# Designing a minibinder against lipoprotein LprG

How can a helical protein hold a surface where greasy strands lie among flexible loops and arginines? It must bury nonpolar side chains without stranding the charged and polar groups nearby. This site, on lipoprotein LprG from Pseudonocardiaceae, poses that problem to a 63-residue minibinder.

Target sequence: MRRRALAALVAVALLSGCTAEPRPLSAVEAERLAMIRYTAYEAKILGVRARVPAPGGALVLDGRVDVAEHVGYATLRTEGRDDDASAGLLQWSLGKVAFNGTRSAAPVDPPPVEGWQLRPMQTSGSELDGVLRLVLNLGSDRPENAQLLQQSTARWVGSEDVRGKRVDVFEGPRASGGGSRLKYWVDGDGRLHRVQARMGENQEPAVVDLVPGGAPITALAPLTG

Starting binder: KKKKKKKKKEILSRMKHEMFIYYALFGDEIKESLESGDFNDEVISVIIFILVKLAQYLYELLN

The binder's first helix lies across target L59, L76, T78 and F99, while its second reaches target F99, R103 and Q117. Each step edits the baseline, the best design so far. All structures and binding changes here are computed, and none is confirmed by measurement.

## Step 1: E10->R + R14->Y + S45->H + F49->P

Following these edits, the target is predicted to be bound far worse. No reliable pose emerges, so any explanation is inference. Proline probably disrupts the second helix while removing the ring that rests on target F99 and Q117. Binder S45 also gives up its hydrogen bond to target Q117. The starting design remains the baseline.

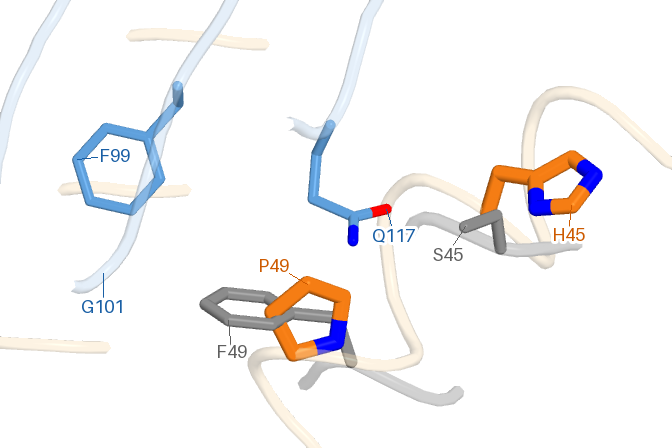
F49->P and S45->H laid onto the starting pose near target F99, G101 and Q117, with old side chains gray, new ones orange and target residues blue. The close-ups each come from a single predicted structure, whose polar contacts are dashed; a bond that most other predictions lack is treated as absent in the text.

## Step 2: I21->L + E29->Y

With this pair, predicted binding gets better. In the first helix, L21 keeps isoleucine's contacts with target L76 and R77 and trades L59 and A87 for F99. Binder Y29 extends the contact with target R119 to P120, plausibly because a flat ring suits both arginine and proline. Both edits carry forward.

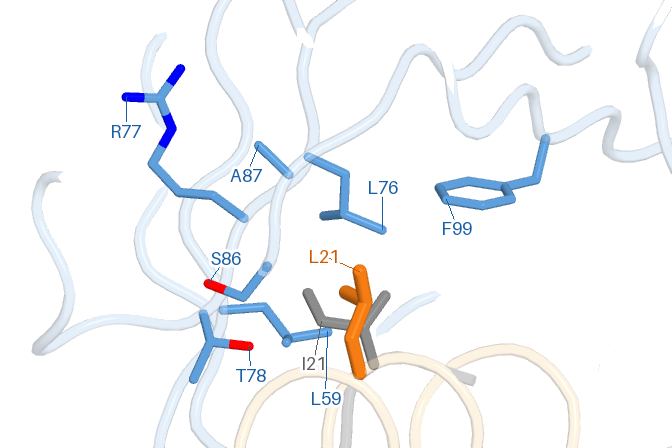
I21->L among target L59, L76, R77, A87 and F99.

## Step 3: S13->D + F20->I + E42->D

The computed effect on binding is positive. Binder D13 turns a hydrogen bond with target R81 into a salt bridge, a likely source of the gain. Binder I20 covers less than phenylalanine did but keeps target G56 and T78, while position 42 remains peripheral. All three edits join the baseline.

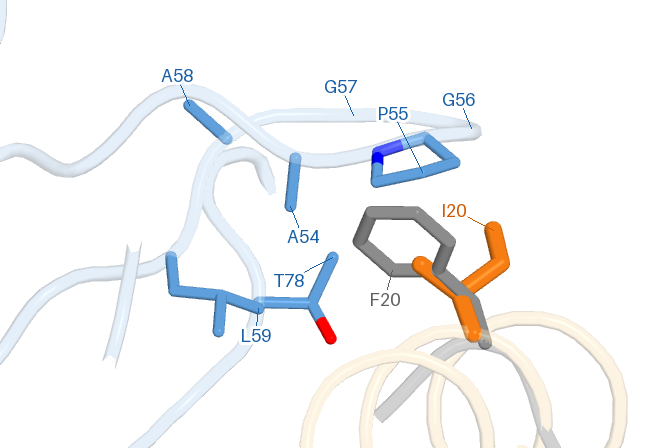
F20->I beside target G56, L59 and T78.

## Step 4: E18->R + Y22->F + V52->T + K53->E

The target is expected to be bound better after these edits. Binder R18 surrenders glutamate's salt bridge with target R103 but hydrogen-bonds to the backbone of target S86, A87 and G101. From the second helix, E53 takes over the bridge, which may offset the positive charge now beside it. Binder F22 stays on target F99, and T52 makes no lasting contact. All four are kept.

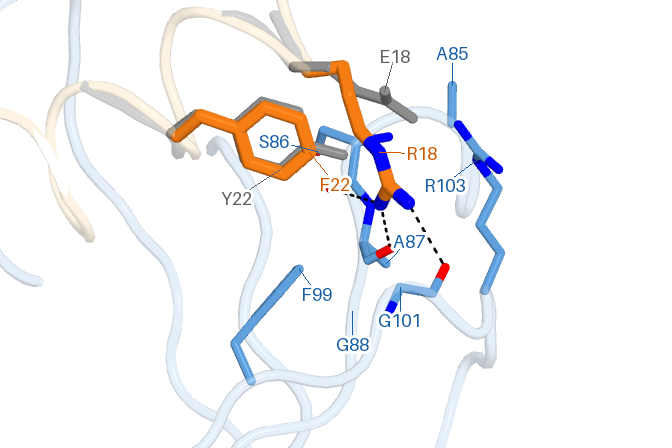
E18->R and Y22->F near target S86, A87, F99, G101 and R103.

## Step 5: F22->Y + Y57->D + L58->I

Here modelled binding gets worse. Binder Y22 still meets target F99, but D57 does not replace tyrosine's hydrogen bond to target R103, despite its favorable charge. Binder R18 also exchanges its backbone bonds for one to target A85, which may contribute. Position 58 stays off the interface, and the baseline stands.

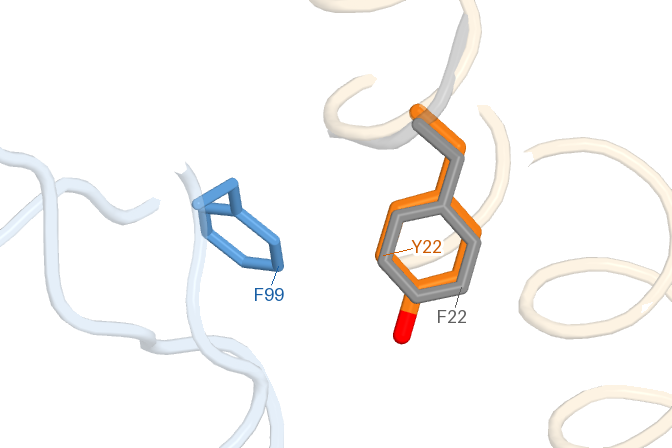
F22->Y against target F99.

## Step 6: R14->Q + Y57->F

The predicted effect is roughly neutral. Binder Q14 rests on target A85 as arginine did. Without its hydroxyl, F57 only grazes target R103, suggesting that this hydrogen bond is dispensable. Neither edit is adopted.

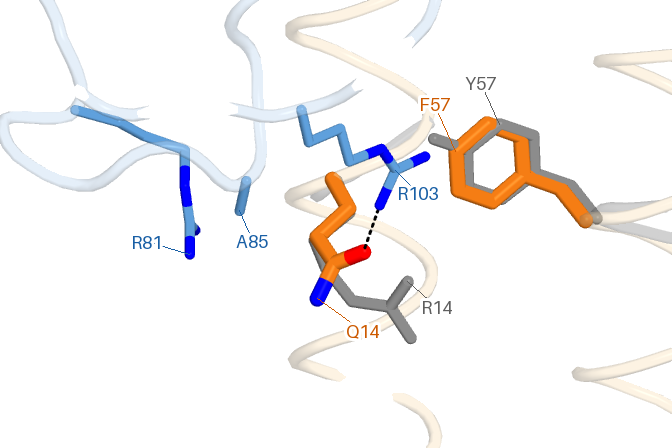
R14->Q and Y57->F near target R81, A85 and R103.

## Step 7: Y23->W + E32->D

The target should be bound about as well as before, by prediction. Binder W23 loses tyrosine's contact with target P55, and either acid at binder position 32 merely brushes target Q122. These positions appear to contribute little, and the baseline is unchanged.

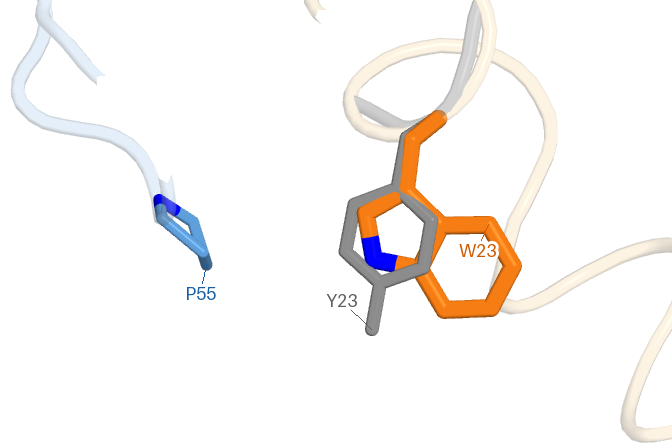
Y23->W near target P55.

## Step 8: I20->M + L25->F + Y29->W + E53->W

With these four edits, computed binding gets much worse. Binder F25 reaches further, to target L90, V97 and L128, and W29 adds target Q122. However, M20 leaves target G56, W53 forfeits the bridge to target R103, and binder R18 loses its bonds to target S86 and G101. Extra bulk apparently fails to repay these losses, and the variant is dropped.

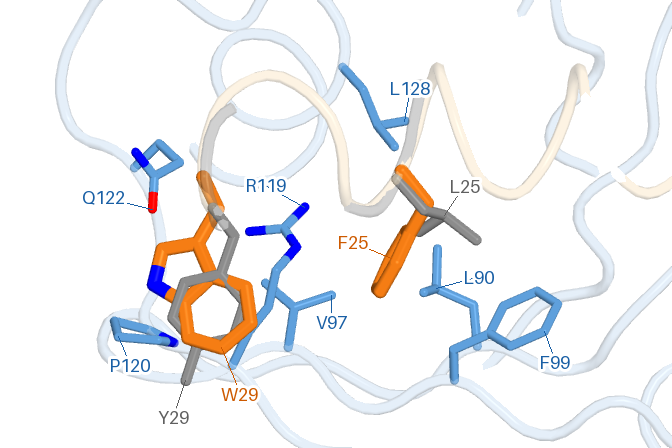
L25->F and Y29->W among target L90, V97, F99, R119, P120 and L128.

## Step 9: E10->D + I20->R + E53->Y + Y57->F

The modelled effect is negative. Binder D10 preserves the salt bridge to target R81, and R20 hydrogen-bonds to the backbone of target G56. Yet Y53 and F57 leave target R103 without its polar partners. Since F57 is tolerated in step 6, the lost acid at 53 is the likelier cost. The baseline stays.

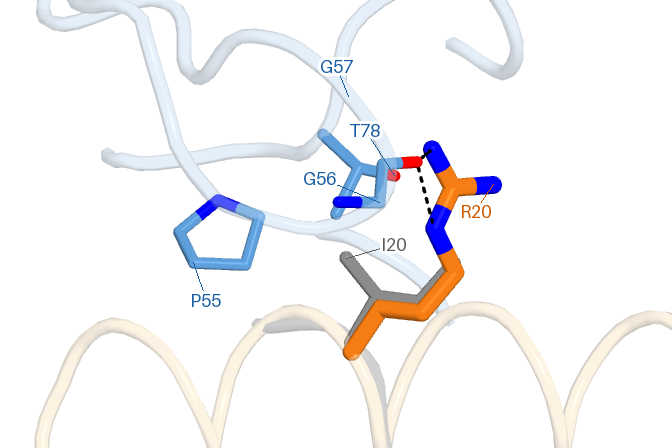
I20->R beside target G56 and T78.

## Step 10: D13->E + F22->Y + F26->I

Following these edits, the target is predicted to be bound far worse. Binder E13 loses the bridge to target R81 despite keeping the charge, so geometry seems to matter. Binder Y22 slips off target F99, as does the unedited L21, and I26 no longer reaches target R119. None of the edits is kept.

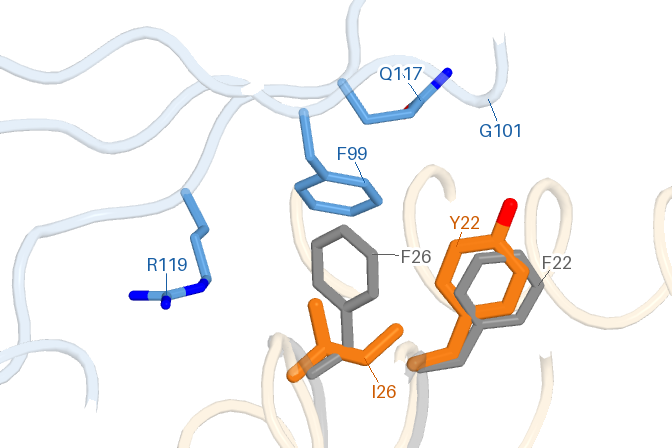
F26->I and F22->Y near target F99, G101, Q117 and R119.

## Step 11: R18->Y + V46->Q

For this pair, predicted binding falls steeply. Binder Y18 bonds to the backbone of target A85 in place of S86, A87 and G101; a single hydroxyl probably cannot match arginine's spread of donors. Binder Q46 gains a bond to the backbone of target L118, but E53 and Y57 both release target R103. The baseline is retained.

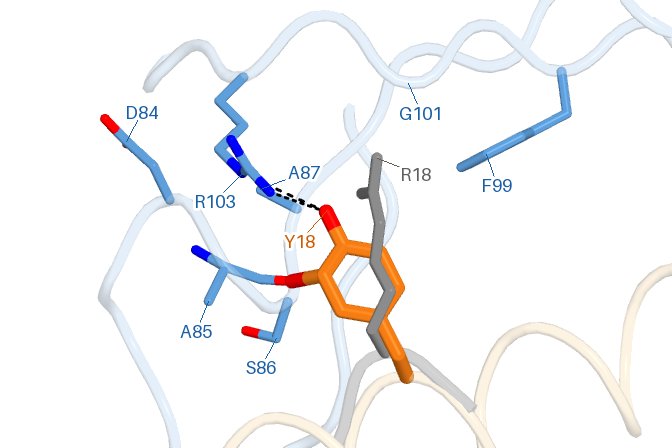
R18->Y near target A85, S86, A87, G101 and R103.

## Step 12: L21->I + S45->N

The computed effect is about neutral. Binder I21 keeps leucine's contacts and adds target T78, while N45 loses the hydrogen bond to target Q117 at little apparent cost. This reversal at 21 hints that Y29 drives the gain in step 2, though neither edit is tested alone. The baseline stays.

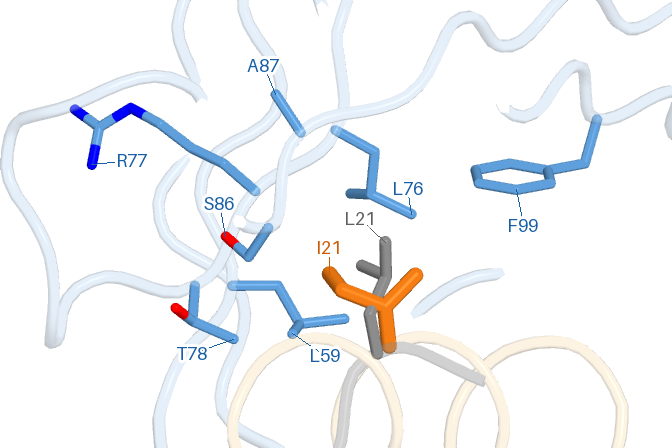
L21->I among target L76, R77, T78 and F99.

## Step 13: L21->V + F26->Y + E32->D

The target is expected to be bound about as well as by the baseline. The smaller V21 still reaches target L76, R77 and F99. Binder Y26 leaves target F99 but stays on R119 and bonds to the backbone of Q117, perhaps an even trade. Binder D32 makes no lasting contact. Nothing carries forward.

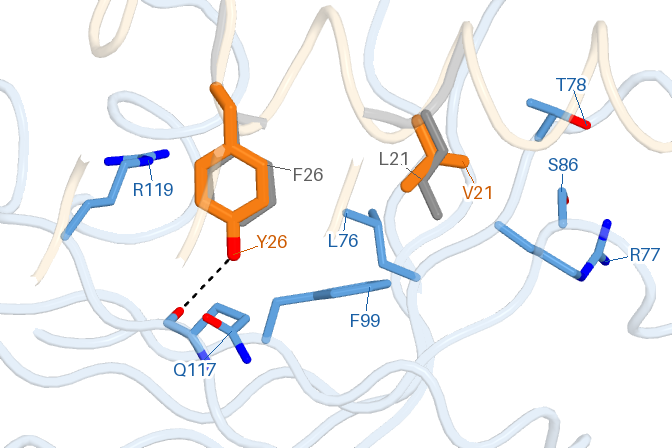
L21->V and F26->Y near target L76, R77, F99, Q117 and R119.

## Step 14: L21->A + F26->V + E32->N + Y57->K

Here modelled binding gets far worse. With no dependable pose, contacts cannot explain the result. Shrinking binder positions 21 and 26 plausibly hollows out the packing around target F99, while K57 may repel target R103. The variant is discarded.

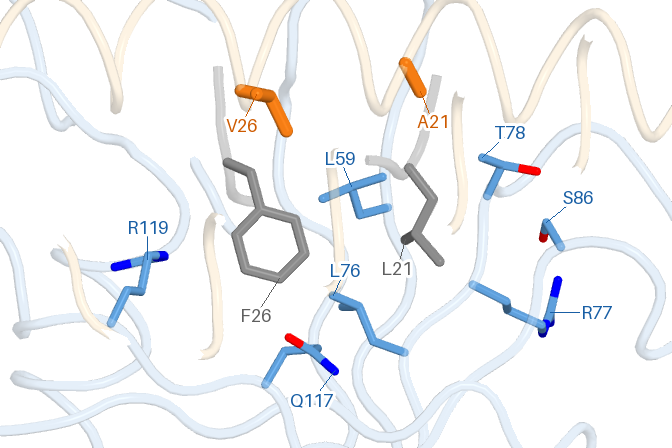
L21->A and F26->V laid onto the baseline's pose near target L76, R77, Q117 and R119.

## Step 15: L21->F + L25->M + E53->K

The predicted effect is negative. Binder F21 and M25 touch more of the target, including L59 and L90 respectively, but K53 abandons the bridge to target R103. The binder's E10 also loses target R81, and its H17 loses target T78 and G80, suggesting that the added bulk shifts the helix. The baseline holds.

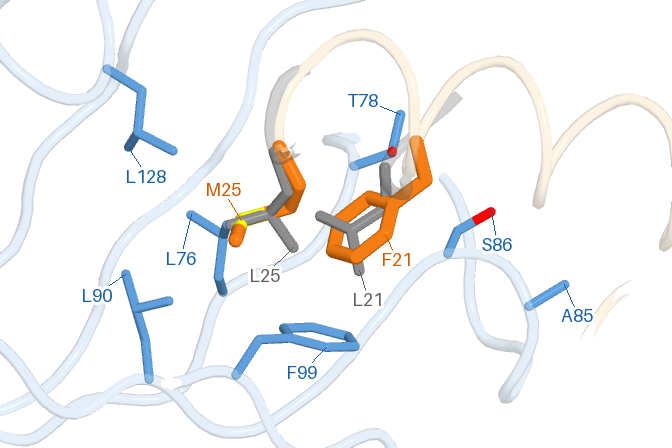
L21->F and L25->M among target L76, S86, L90 and F99.

## Step 16: L21->H + D28->E + S45->G

After these edits, the target is predicted to be bound much worse. Binder H21 leaves target L76 and R77, probably because a polar ring suits this greasy patch poorly. Binder G45 loses the bond to target Q117 and may loosen its helix. Binder E28 settles against target Q122 and G125 without rescuing the variant, which is dropped.

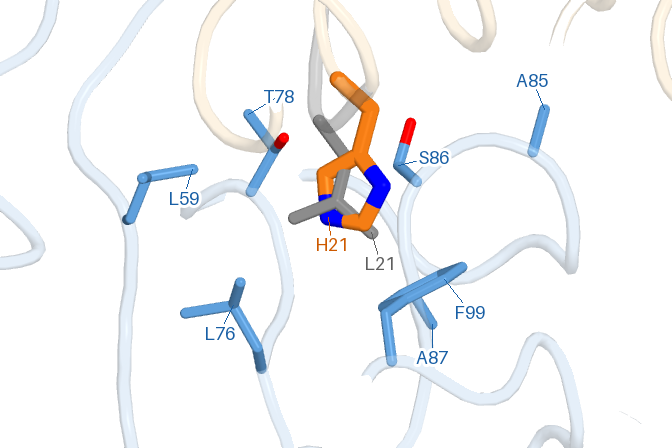
L21->H near target L76, S86 and F99.

## Step 17: H17->R + Y23->M + F49->N + Y57->W

With this set, computed binding drops sharply. Binder R17 gains a salt bridge to target D83, but loses histidine's bond to T78 and brings positive charge near R81. Binder N49 gives up the packing on target F99 and G101, while M23 and W57 make little contact. Losses at 17 and 49 are plausible causes, and the baseline stands.

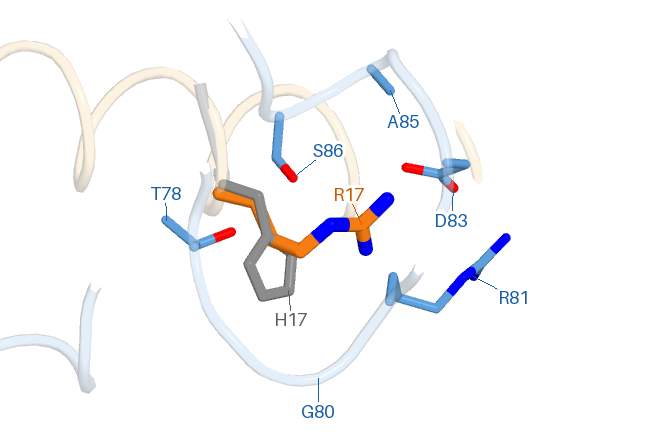
H17->R near target T78, G80, R81 and D83.

## What this target wants from a binder

The best design is that of step 4, which includes the edits of steps 2 and 3. It is predicted to bind far better than the start, in a confidently modelled pose.

Final binder: KKKKKKKKKEILDRMKHRMILFYALFGDYIKESLESGDFNDDVISVIIFILTELAQYLYELLN

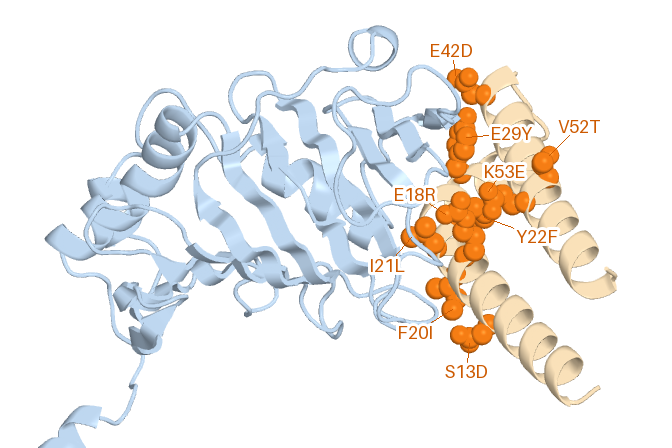
The final complex, with the target pale blue, the binder pale orange and side chains that differ from the start as orange spheres.

Because edits come in groups, individual preferences are inferences. The predictions favor a nonpolar center around target F99: leucine, isoleucine or valine at binder position 21, leucine at 25, phenylalanine at 22 and 49, and phenylalanine or tyrosine at 26. On either side, binder I20 covers target G56 and T78, and binder Y29 lies on target R119 and P120.

Around this center, they favor well-placed polar groups. Binder E10 and D13 pair with target R81, and binder E53 with target R103. Binder H17 bonds to target T78, and binder R18 to the target's loop backbone. Binder positions 14, 23, 32, 45 and 57 tolerate some substitutions.

The predictions disfavor proline within the second helix, alanine or histidine at 21, loss of the rings at 26 and 49, and replacement of R18 or E53. Added bulk also fares poorly wherever it comes with the loss of these polar contacts.